# Substitutions in a nanobody against a bacterial GatB/YqeY domain-containing protein

The target, a bacterial GatB/YqeY domain-containing protein: MARGSQIEADLKAALKRRDDLTVSCLRMARAALAGKAKDLRRPLEEQEEIQVLKGLAKQRKEAAEQFQAGGRPELAQRELSELAIIEGYLPAQMGQAELESVLDQVFAELRPQGPKDMGNVMKAVMARLAGAADGKLVNQLVRQRMQAS

The starting nanobody, numbered sequentially along its chain: EVQLVESGGGVVQPGGSLRLSCAASGFTFRTILMYWYRQAAGIERELIASISGSDFTLPVDSVKGRFTISRDNSENTMYLQMNSLRAEDTGLYYCAKPRRPVSHHLWRLSDNDYWGQGTLVTVSS

Structure prediction before any mutation:
Amino acid sequence: MARGSQIEADLKAALKRRDDLTVSCLRMARAALAGKAKDLRRPLEEQEEIQVLKGLAKQRKEAAEQFQAGGRPELAQRELSELAIIEGYLPAQMGQAELESVLDQVFAELRPQGPKDMGNVMKAVMARLAGAADGKLVNQLVRQRMQAS
Amino acid sequence: EVQLVESGGGVVQPGGSLRLSCAASGFTFRTILMYWYRQAAGIERELIASISGSDFTLPVDSVKGRFTISRDNSENTMYLQMNSLRAEDTGLYYCAKPRRPVSHHLWRLSDNDYWGQGTLVTVSS
Repeated sequence: MARGSQIEADLKAALKRRDDLTVSCLRMARAALAGKAKDLRRPLEEQEEIQVLKGLAKQRKEAAEQFQAGGRPELAQRELSELAIIEGYLPAQMGQAELESVLDQVFAELRPQGPKDMGNVMKAVMARLAGAADGKLVNQLVRQRMQAS
Repeated sequence: EVQLVESGGGVVQPGGSLRLSCAASGFTFRTILMYWYRQAAGIERELIASISGSDFTLPVDSVKGRFTISRDNSENTMYLQMNSLRAEDTGLYYCAKPRRPVSHHLWRLSDNDYWGQGTLVTVSS
């Protein structure tokens, strides 16, 4: 899957409709993906594309907070609009109820007995999540469940 | 057709709470940046909070800690939980969605193309 290919198609469409914000945002995203591919000296895998785009999203969130704190709400709103464009290429964020359901399934299958099983549990959970949740949050929730059993 | 309908306004004493709702239709809600604005008598609408499609929120300083913006994408609804209400919070509360931002002067108050009709919040003793 080439999120880069989707970005190229959407960039052409944004150019035709003269959507300057979307054009600027997608050119930035294309440049970031190309830069990462150059660093790796190979095409990006899907998960690598997602991580680049998550980095851009994080930068927009941080900039929006800084502009708001600095009395520049117009610029904060621009960053939020770019964030919304980038988020359209990211997997949907998993809600806590869905994450808890995944954890229930993994614990029912693996029946972990203690901390030595943590690695196997994390591997199984992360495989089912396919990048839809933060690994640090997942680790925290898994530890909590192992303590409660 | 884009529609935004606010509800949940009312009369409340200082220190009280209200929860406003914004029901949205006519567009794909889950990825769209959304706003709450308010308007006190005799002044222009002011932005009070923003929320991204990923639930990243950005309240303005005057309501931070007291107001919480949220969304439920399965219900196509945005919310504003208002706690510790004060007399200066009295006003007409609007939800809004941006049209499409253009270049370098985006998101002045007049740049939003879709607004609800507003819901009145009155905070009085």

All structures and effects on binding described here are computed predictions, not laboratory measurements.

## CDR3 and CDR2 of the binder

Problem: Arg108, in the binder's CDR3 loop, has no steady contact with the target, and R108D reverses its charge. Is this variant predicted to be a stronger binder than the starting design, our first baseline?

Solution: No, the two are predicted to be about equivalent, so Arg108 stays. The binder shifts on the target, but Asp108 finds no lasting partner either, which may be why the charge matters little.

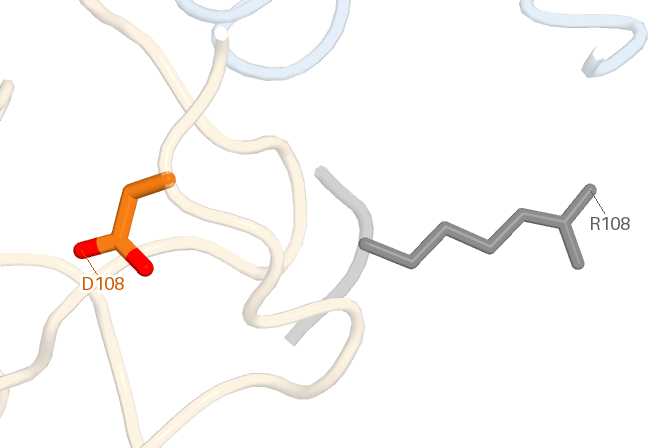
R108D, with the old side chain in gray and the new in orange; target residues, blue in other close-ups, are too distant to appear. Dashes in these pictures mark polar contacts in a single prediction; only those that persist from model to model count as bonds in the text.

Problem: Val102 in CDR3 also lacks a steady contact. How does V102G, which removes its side chain, alter the way the binder recognises the target?

Solution: Predicted recognition improves, and V102G joins the baseline. Gly102 grazes target Asp19, Leu21, Thr22 and Ile85. Such light contacts hardly explain the gain, though valine, which branches next to the backbone, may have hindered the loop's approach.

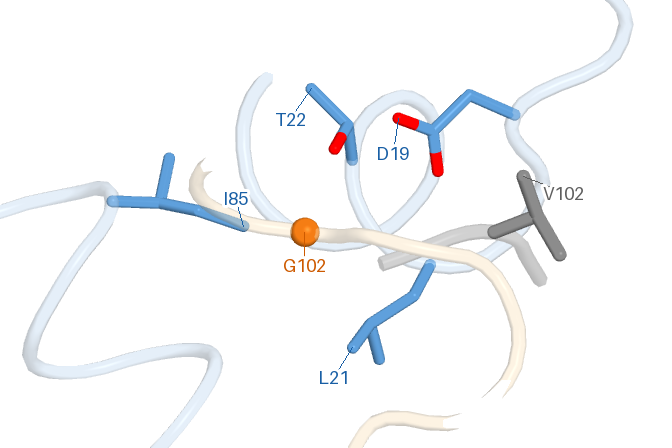
V102G beside target Asp19, Leu21, Thr22 and Ile85.

Problem: Ser52 in CDR2 lightly touches target Leu83 and Glu87. S52N keeps the position polar but enlarges it. Does this variant still hold onto the target as well as the baseline?

Solution: No, it is predicted to hold on far less well, and Ser52 stays. The variant cannot be placed reliably on the target, so its contacts are unknown. The amide may need more room than this spot against the helix offers.

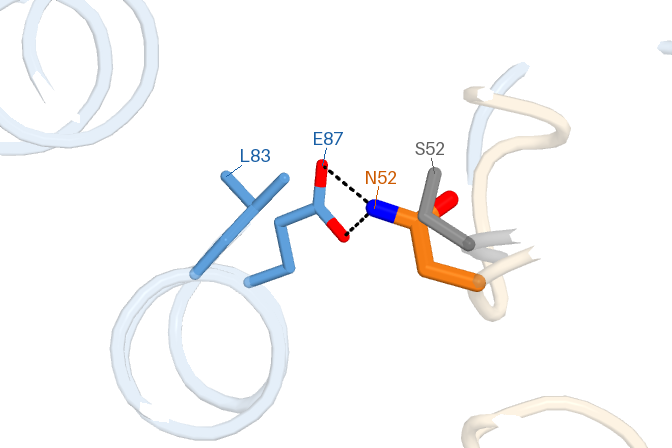
S52N with target Leu83 and Glu87.

Problem: The baseline's Gly102 skims target Asp19, Leu21, Thr22 and Ile85. If we make G102N, adding a polar side chain, do we lose affinity?

Solution: No, predicted affinity is about the same, and the baseline keeps Gly102. Asn102 rests against target Ile85. The position evidently has room for a side chain, which suggests that valine's drawback is its shape or hydrophobicity more than its size.

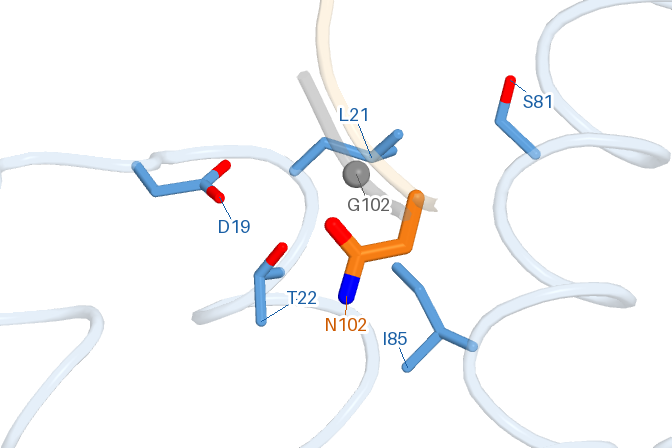
G102N among target Asp19, Leu21, Thr22, Ser81 and Ile85.

## CDR2 and neighbouring CDR1

Problem: Ser54 in CDR2 hydrogen-bonds to target Lys61 and Glu87. S54H trades its hydroxyl for an imidazole ring. Does this leave binding unchanged?

Solution: No, predicted binding goes up, and S54H is carried forward. His54 makes a backbone hydrogen bond to target Glu87 and packs against Glu87, Leu90 and Gln93. Binder Ser52 now also lies against target Leu83 and hydrogen-bonds to Glu87. The ring probably helps by reaching the target loop beyond the helix and seating CDR2 more closely.

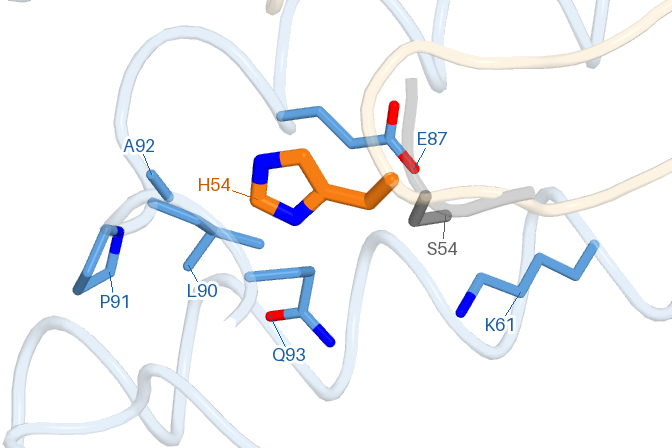
S54H with target Lys61, Glu87, Leu90 and Gln93.

Problem: Phe56 in CDR2 lies against target Lys61, Glu65, Leu80 and Leu83. F56E replaces its aromatic ring with an acidic group. Weaker or stronger: the binder with F56E?

Solution: Far weaker in the prediction, so Phe56 remains. No trustworthy bound arrangement emerges. Although glutamate could in principle pair with target Lys61, it probably makes a poor cover for the leucines and may be repelled by Glu65.

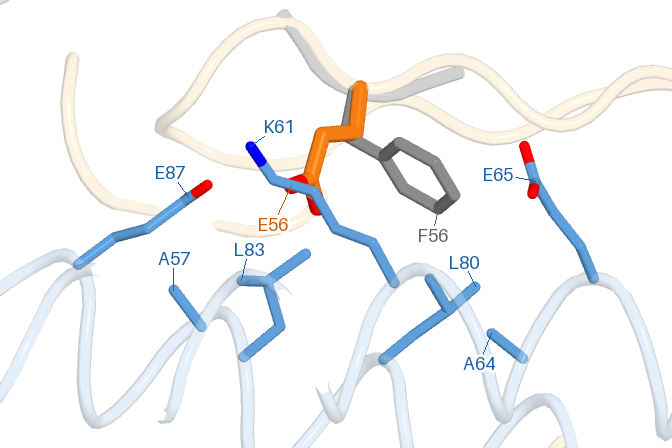
F56E with target Lys61, Ala64, Glu65, Leu80 and Leu83.

Problem: Ile32 in CDR1 makes no consistent contact with the target, and I32A trims its side chain to a methyl group. Is this variant a stronger binder than the baseline?

Solution: Yes, it is predicted to be stronger, and the baseline becomes I32A/S54H/V102G. Ala32 has no steady contact either, but packing appears elsewhere: binder Tyr35, Arg100 and Pro101 meet target Gln77, Arg17 and Ser81, respectively. The effect seems indirect, perhaps because a smaller residue lets the binder's loops settle differently.

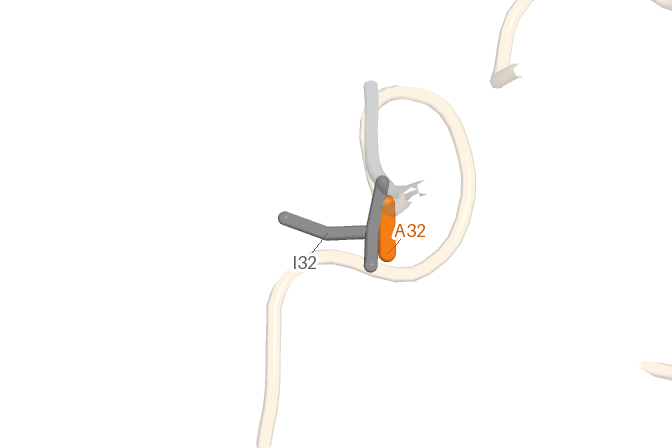
I32A, with no target residue near enough to draw.

## CDR2 along the target's helices

Problem: Binder His54 rests on target Glu87, Leu90 and Gln93, with a backbone hydrogen bond to Glu87. How does H54S, restoring serine now that Ala32 is present, alter recognition of the target?

Solution: Modelled recognition worsens, and His54 is retained. Ser54 hydrogen-bonds to target Glu87 but lacks the ring's packing. Histidine comes out ahead in both backgrounds, supporting the idea that its reach toward target Leu90 and Gln93 matters.

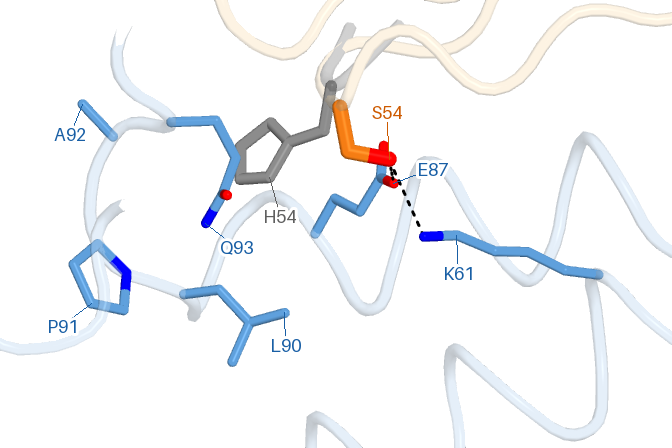
H54S beside target Lys61, Glu87, Leu90 and Gln93.

Problem: Gly53 in CDR2 hydrogen-bonds through its backbone to target Glu87. G53K puts a positive side chain beside that acid. Does the variant still hold onto the target as well as before?

Solution: No, its predicted hold is much poorer, so Gly53 stays. Lys53 keeps the backbone bond and packs against Glu87. However, binder Ser52 loses its packing with target Leu83, and binder Arg100 loses both its packing with target Arg17 and its salt bridge to Asp19. Accommodating lysine seems to unsettle the wider interface.

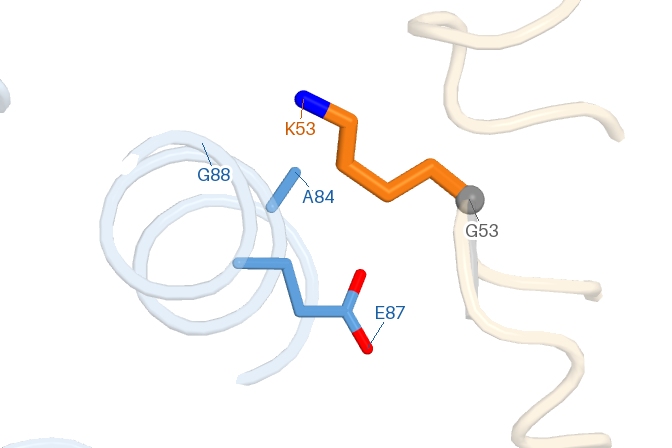
G53K with target Ala84, Glu87 and Gly88.

Problem: Binder Ser52 sits against target Leu83 and hydrogen-bonds to Glu87. If we make S52G, taking its side chain away, do we lose affinity?

Solution: Yes, computed affinity falls sharply, and the substitution is dropped. Gly52 only brushes Glu87, while binder His54 loses its backbone bond to that residue and its packing with target Leu90. The serine hydroxyl probably helps position this whole stretch of CDR2, and glycine may also loosen the backbone.

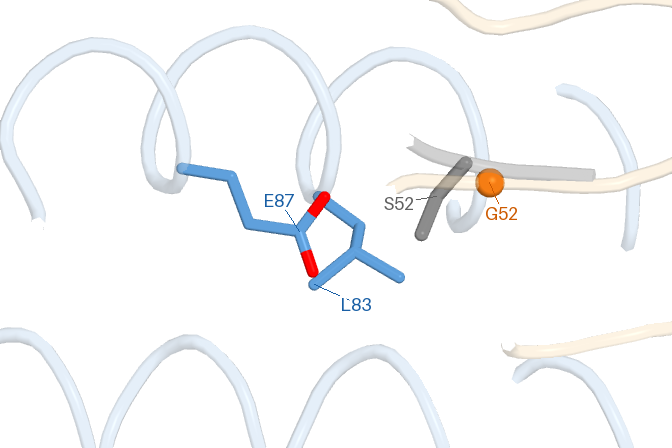
S52G next to target Leu83 and Glu87.

Problem: S52H gives the same binder position a ring capable of hydrogen bonding, in place of the serine that contacts target Leu83 and Glu87. Does it leave binding unchanged?

Solution: No, predicted binding goes down steeply, with no dependable placement on the target, and Ser52 stays. Asparagine, glycine and histidine all fare badly here, suggesting a site that needs a hydrogen-bonding group but has room only for a small one.

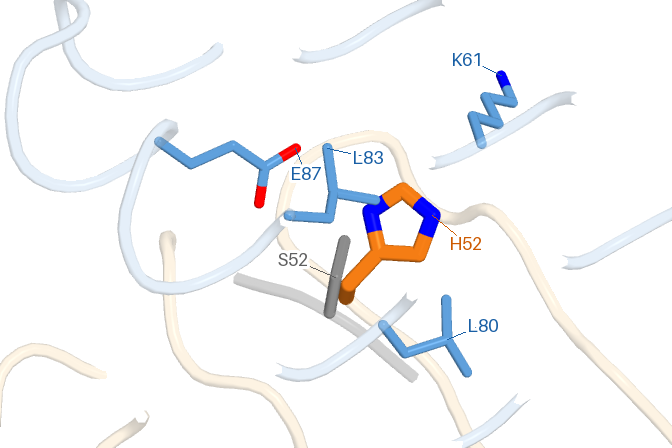
S52H among target Lys61, Leu80, Leu83 and Glu87.

Problem: In the current baseline, binder Phe56 spans target Lys61, Ala64, Glu65, Leu80 and Leu83. F56A removes the ring without adding a charge. Is the binder with F56A weaker or stronger?

Solution: It is predicted to be much weaker, so Phe56 is kept. The variant's position on the target is uncertain. Since alanine also fares badly, charge alone is unlikely to explain F56E. Both substitutions remove a broad nonpolar surface that appears to bridge the target's helices.

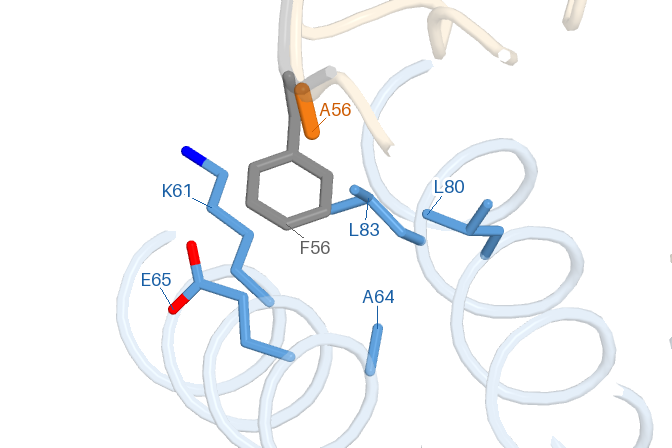
F56A with target Lys61, Ala64, Glu65, Leu80 and Leu83.

## The rim and the surface around target Leu80

Problem: Arg30 in CDR1 makes only glancing contact with target Ala92. R30N shortens it and removes its charge. Is this variant a stronger binder than the baseline?

Solution: No, it is modelled as roughly equivalent, and Arg30 remains. Asn30 has no stable target contact, and binder Tyr35 stops packing against target Gln77 at little apparent cost. Position 30 probably lies too far toward the rim to contribute much.

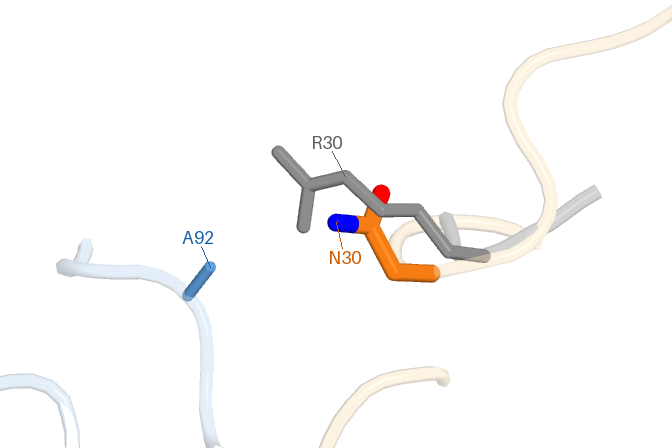
R30N near target Ala92.

Problem: Leu33 in CDR1 rests against target Leu80. L33F keeps the position hydrophobic but makes it larger and aromatic. How does this alter the way the binder recognises the target?

Solution: Predicted recognition worsens greatly, and Leu33 stays. Phe33 packs against target Leu80, Leu83 and Ala84, and binder His54 gains a hydrogen bond to the backbone of target Pro91. Yet the binder shifts: its Tyr35 loses both hydrogen bond and packing with target Gln77, and its Ser52 no longer rests on Leu83. The ring seems to win local contacts by displacing its neighbours.

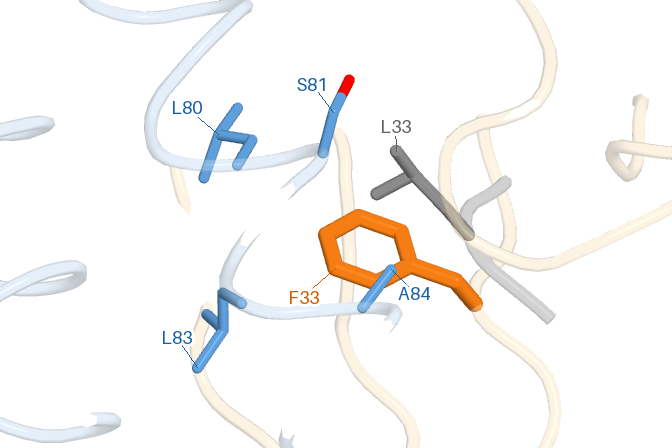
L33F with target Leu80, Ser81, Leu83 and Ala84.

Problem: Ser50 in CDR2 hydrogen-bonds to target Gln77. S50T keeps the hydroxyl and adds a methyl group. Does the variant still hold onto the target as well as before?

Solution: Yes, about as well in the prediction, and the baseline keeps Ser50. Thr50 preserves the hydrogen bond and adds packing with target Leu80. Meanwhile, binder Tyr35 loses its packing with target Gln77, and binder Arg100 its salt bridge to Asp19. The gains and losses may simply cancel.

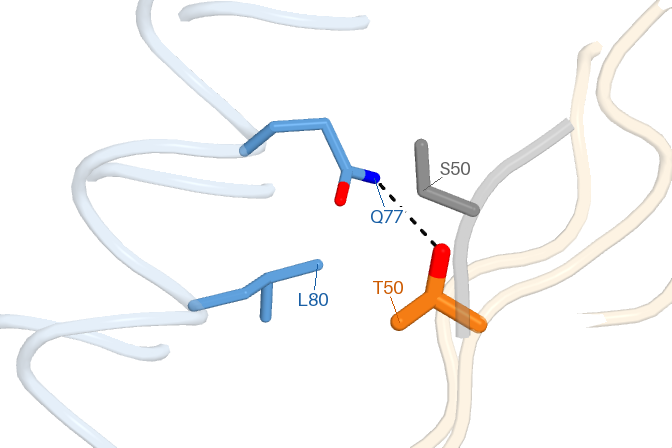
S50T beside target Gln77 and Leu80.

Problem: L33Y replaces the binder leucine that meets target Leu80 with an aromatic ring bearing a hydroxyl. If we make this substitution, do we lose affinity?

Solution: Yes, expected affinity falls a long way, so Leu33 is retained. No reliable complex is available to inspect. Taken with L33F, the result points to aromatic bulk as the likely difficulty, whether or not the ring carries a hydroxyl.

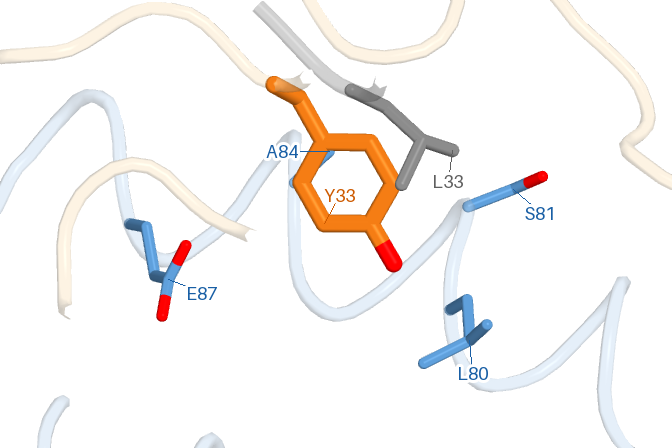
L33Y among target Leu80, Ser81, Ala84 and Glu87.

Problem: Pro101 in CDR3 lies along target Ser81, Ala84 and Ile85. P101N exchanges its rigid ring for a more flexible, polar residue. Does this leave binding unchanged?

Solution: Yes, predicted binding is essentially unchanged, and Pro101 stays. Asn101 packs only against target Ala84, while binder Ser52 and Leu58 lose their packing with target Leu83 and Leu80, respectively. The contacts do not explain why these losses cost so little.

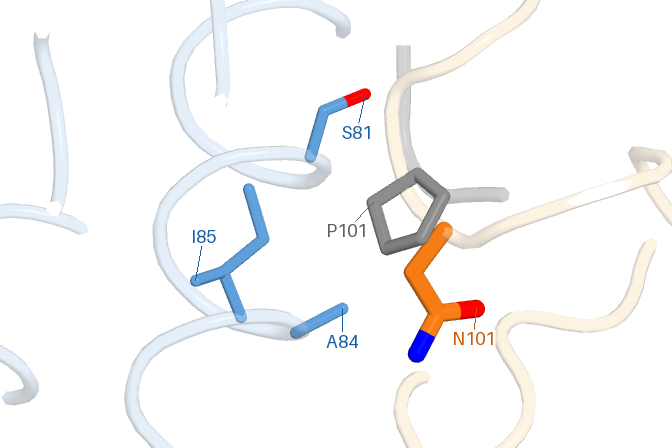
P101N with target Ser81, Ala84 and Ile85.

Problem: Leu58 in CDR2 nestles against target Glu65, Gln68 and Leu80. L58W puts a much larger indole ring there. Weaker or stronger: the binder with L58W?

Solution: Far weaker, according to the prediction, and Leu58 remains. The variant finds no convincing position on the target. Tryptophan is plausibly too bulky for the space that leucine fills between the helices.

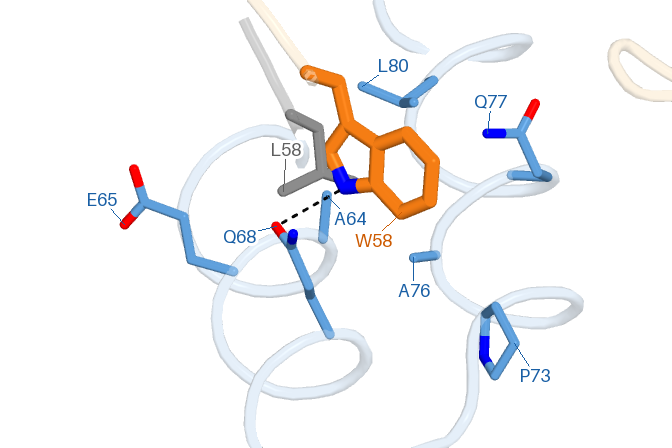
L58W with target Glu65, Gln68, Ala76, Gln77 and Leu80.

## The interface as a whole

The best design in the series is I32A/S54H/V102G, which is predicted to bind far better than the starting nanobody.

Its sequence: EVQLVESGGGVVQPGGSLRLSCAASGFTFRTALMYWYRQAAGIERELIASISGHDFTLPVDSVKGRFTISRDNSENTMYLQMNSLRAEDTGLYYCAKPRRPGSHHLWRLSDNDYWGQGTLVTVSS

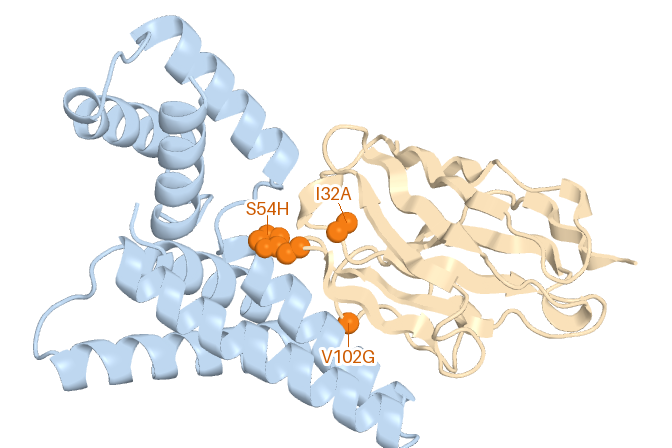
The whole final complex, with the target in pale blue, the binder in pale orange and the I32A/S54H/V102G substitutions as orange spheres.

The predictions favor a binder that covers the helical surface around target Leu80 and Leu83 with closely fitted hydrophobic side chains: an aromatic ring at binder position 56 and leucines at 33 and 58. Nearby, binder Tyr35 and Ser50 hydrogen-bond to target Gln77, and threonine serves about as well at 50.

Around target Glu87, they favor a small hydroxyl at binder position 52, glycine at 53 and histidine at 54. All of these hydrogen-bond to that acid, and the histidine also reaches target Leu90 and Gln93. Alanine is preferred to isoleucine at binder position 32, and glycine to valine at 102, where asparagine does about as well as glycine. Binder positions 30, 101 and 108 each tolerate the one substitution tried.

The predictions argue against removing the binder's ring at 56, placing bulky aromatics at 33 or 58, enlarging or deleting the side chain at 52, putting lysine at 53, and returning to serine at 54. Added contacts appear to help on this target only when the rest of the interface stays seated.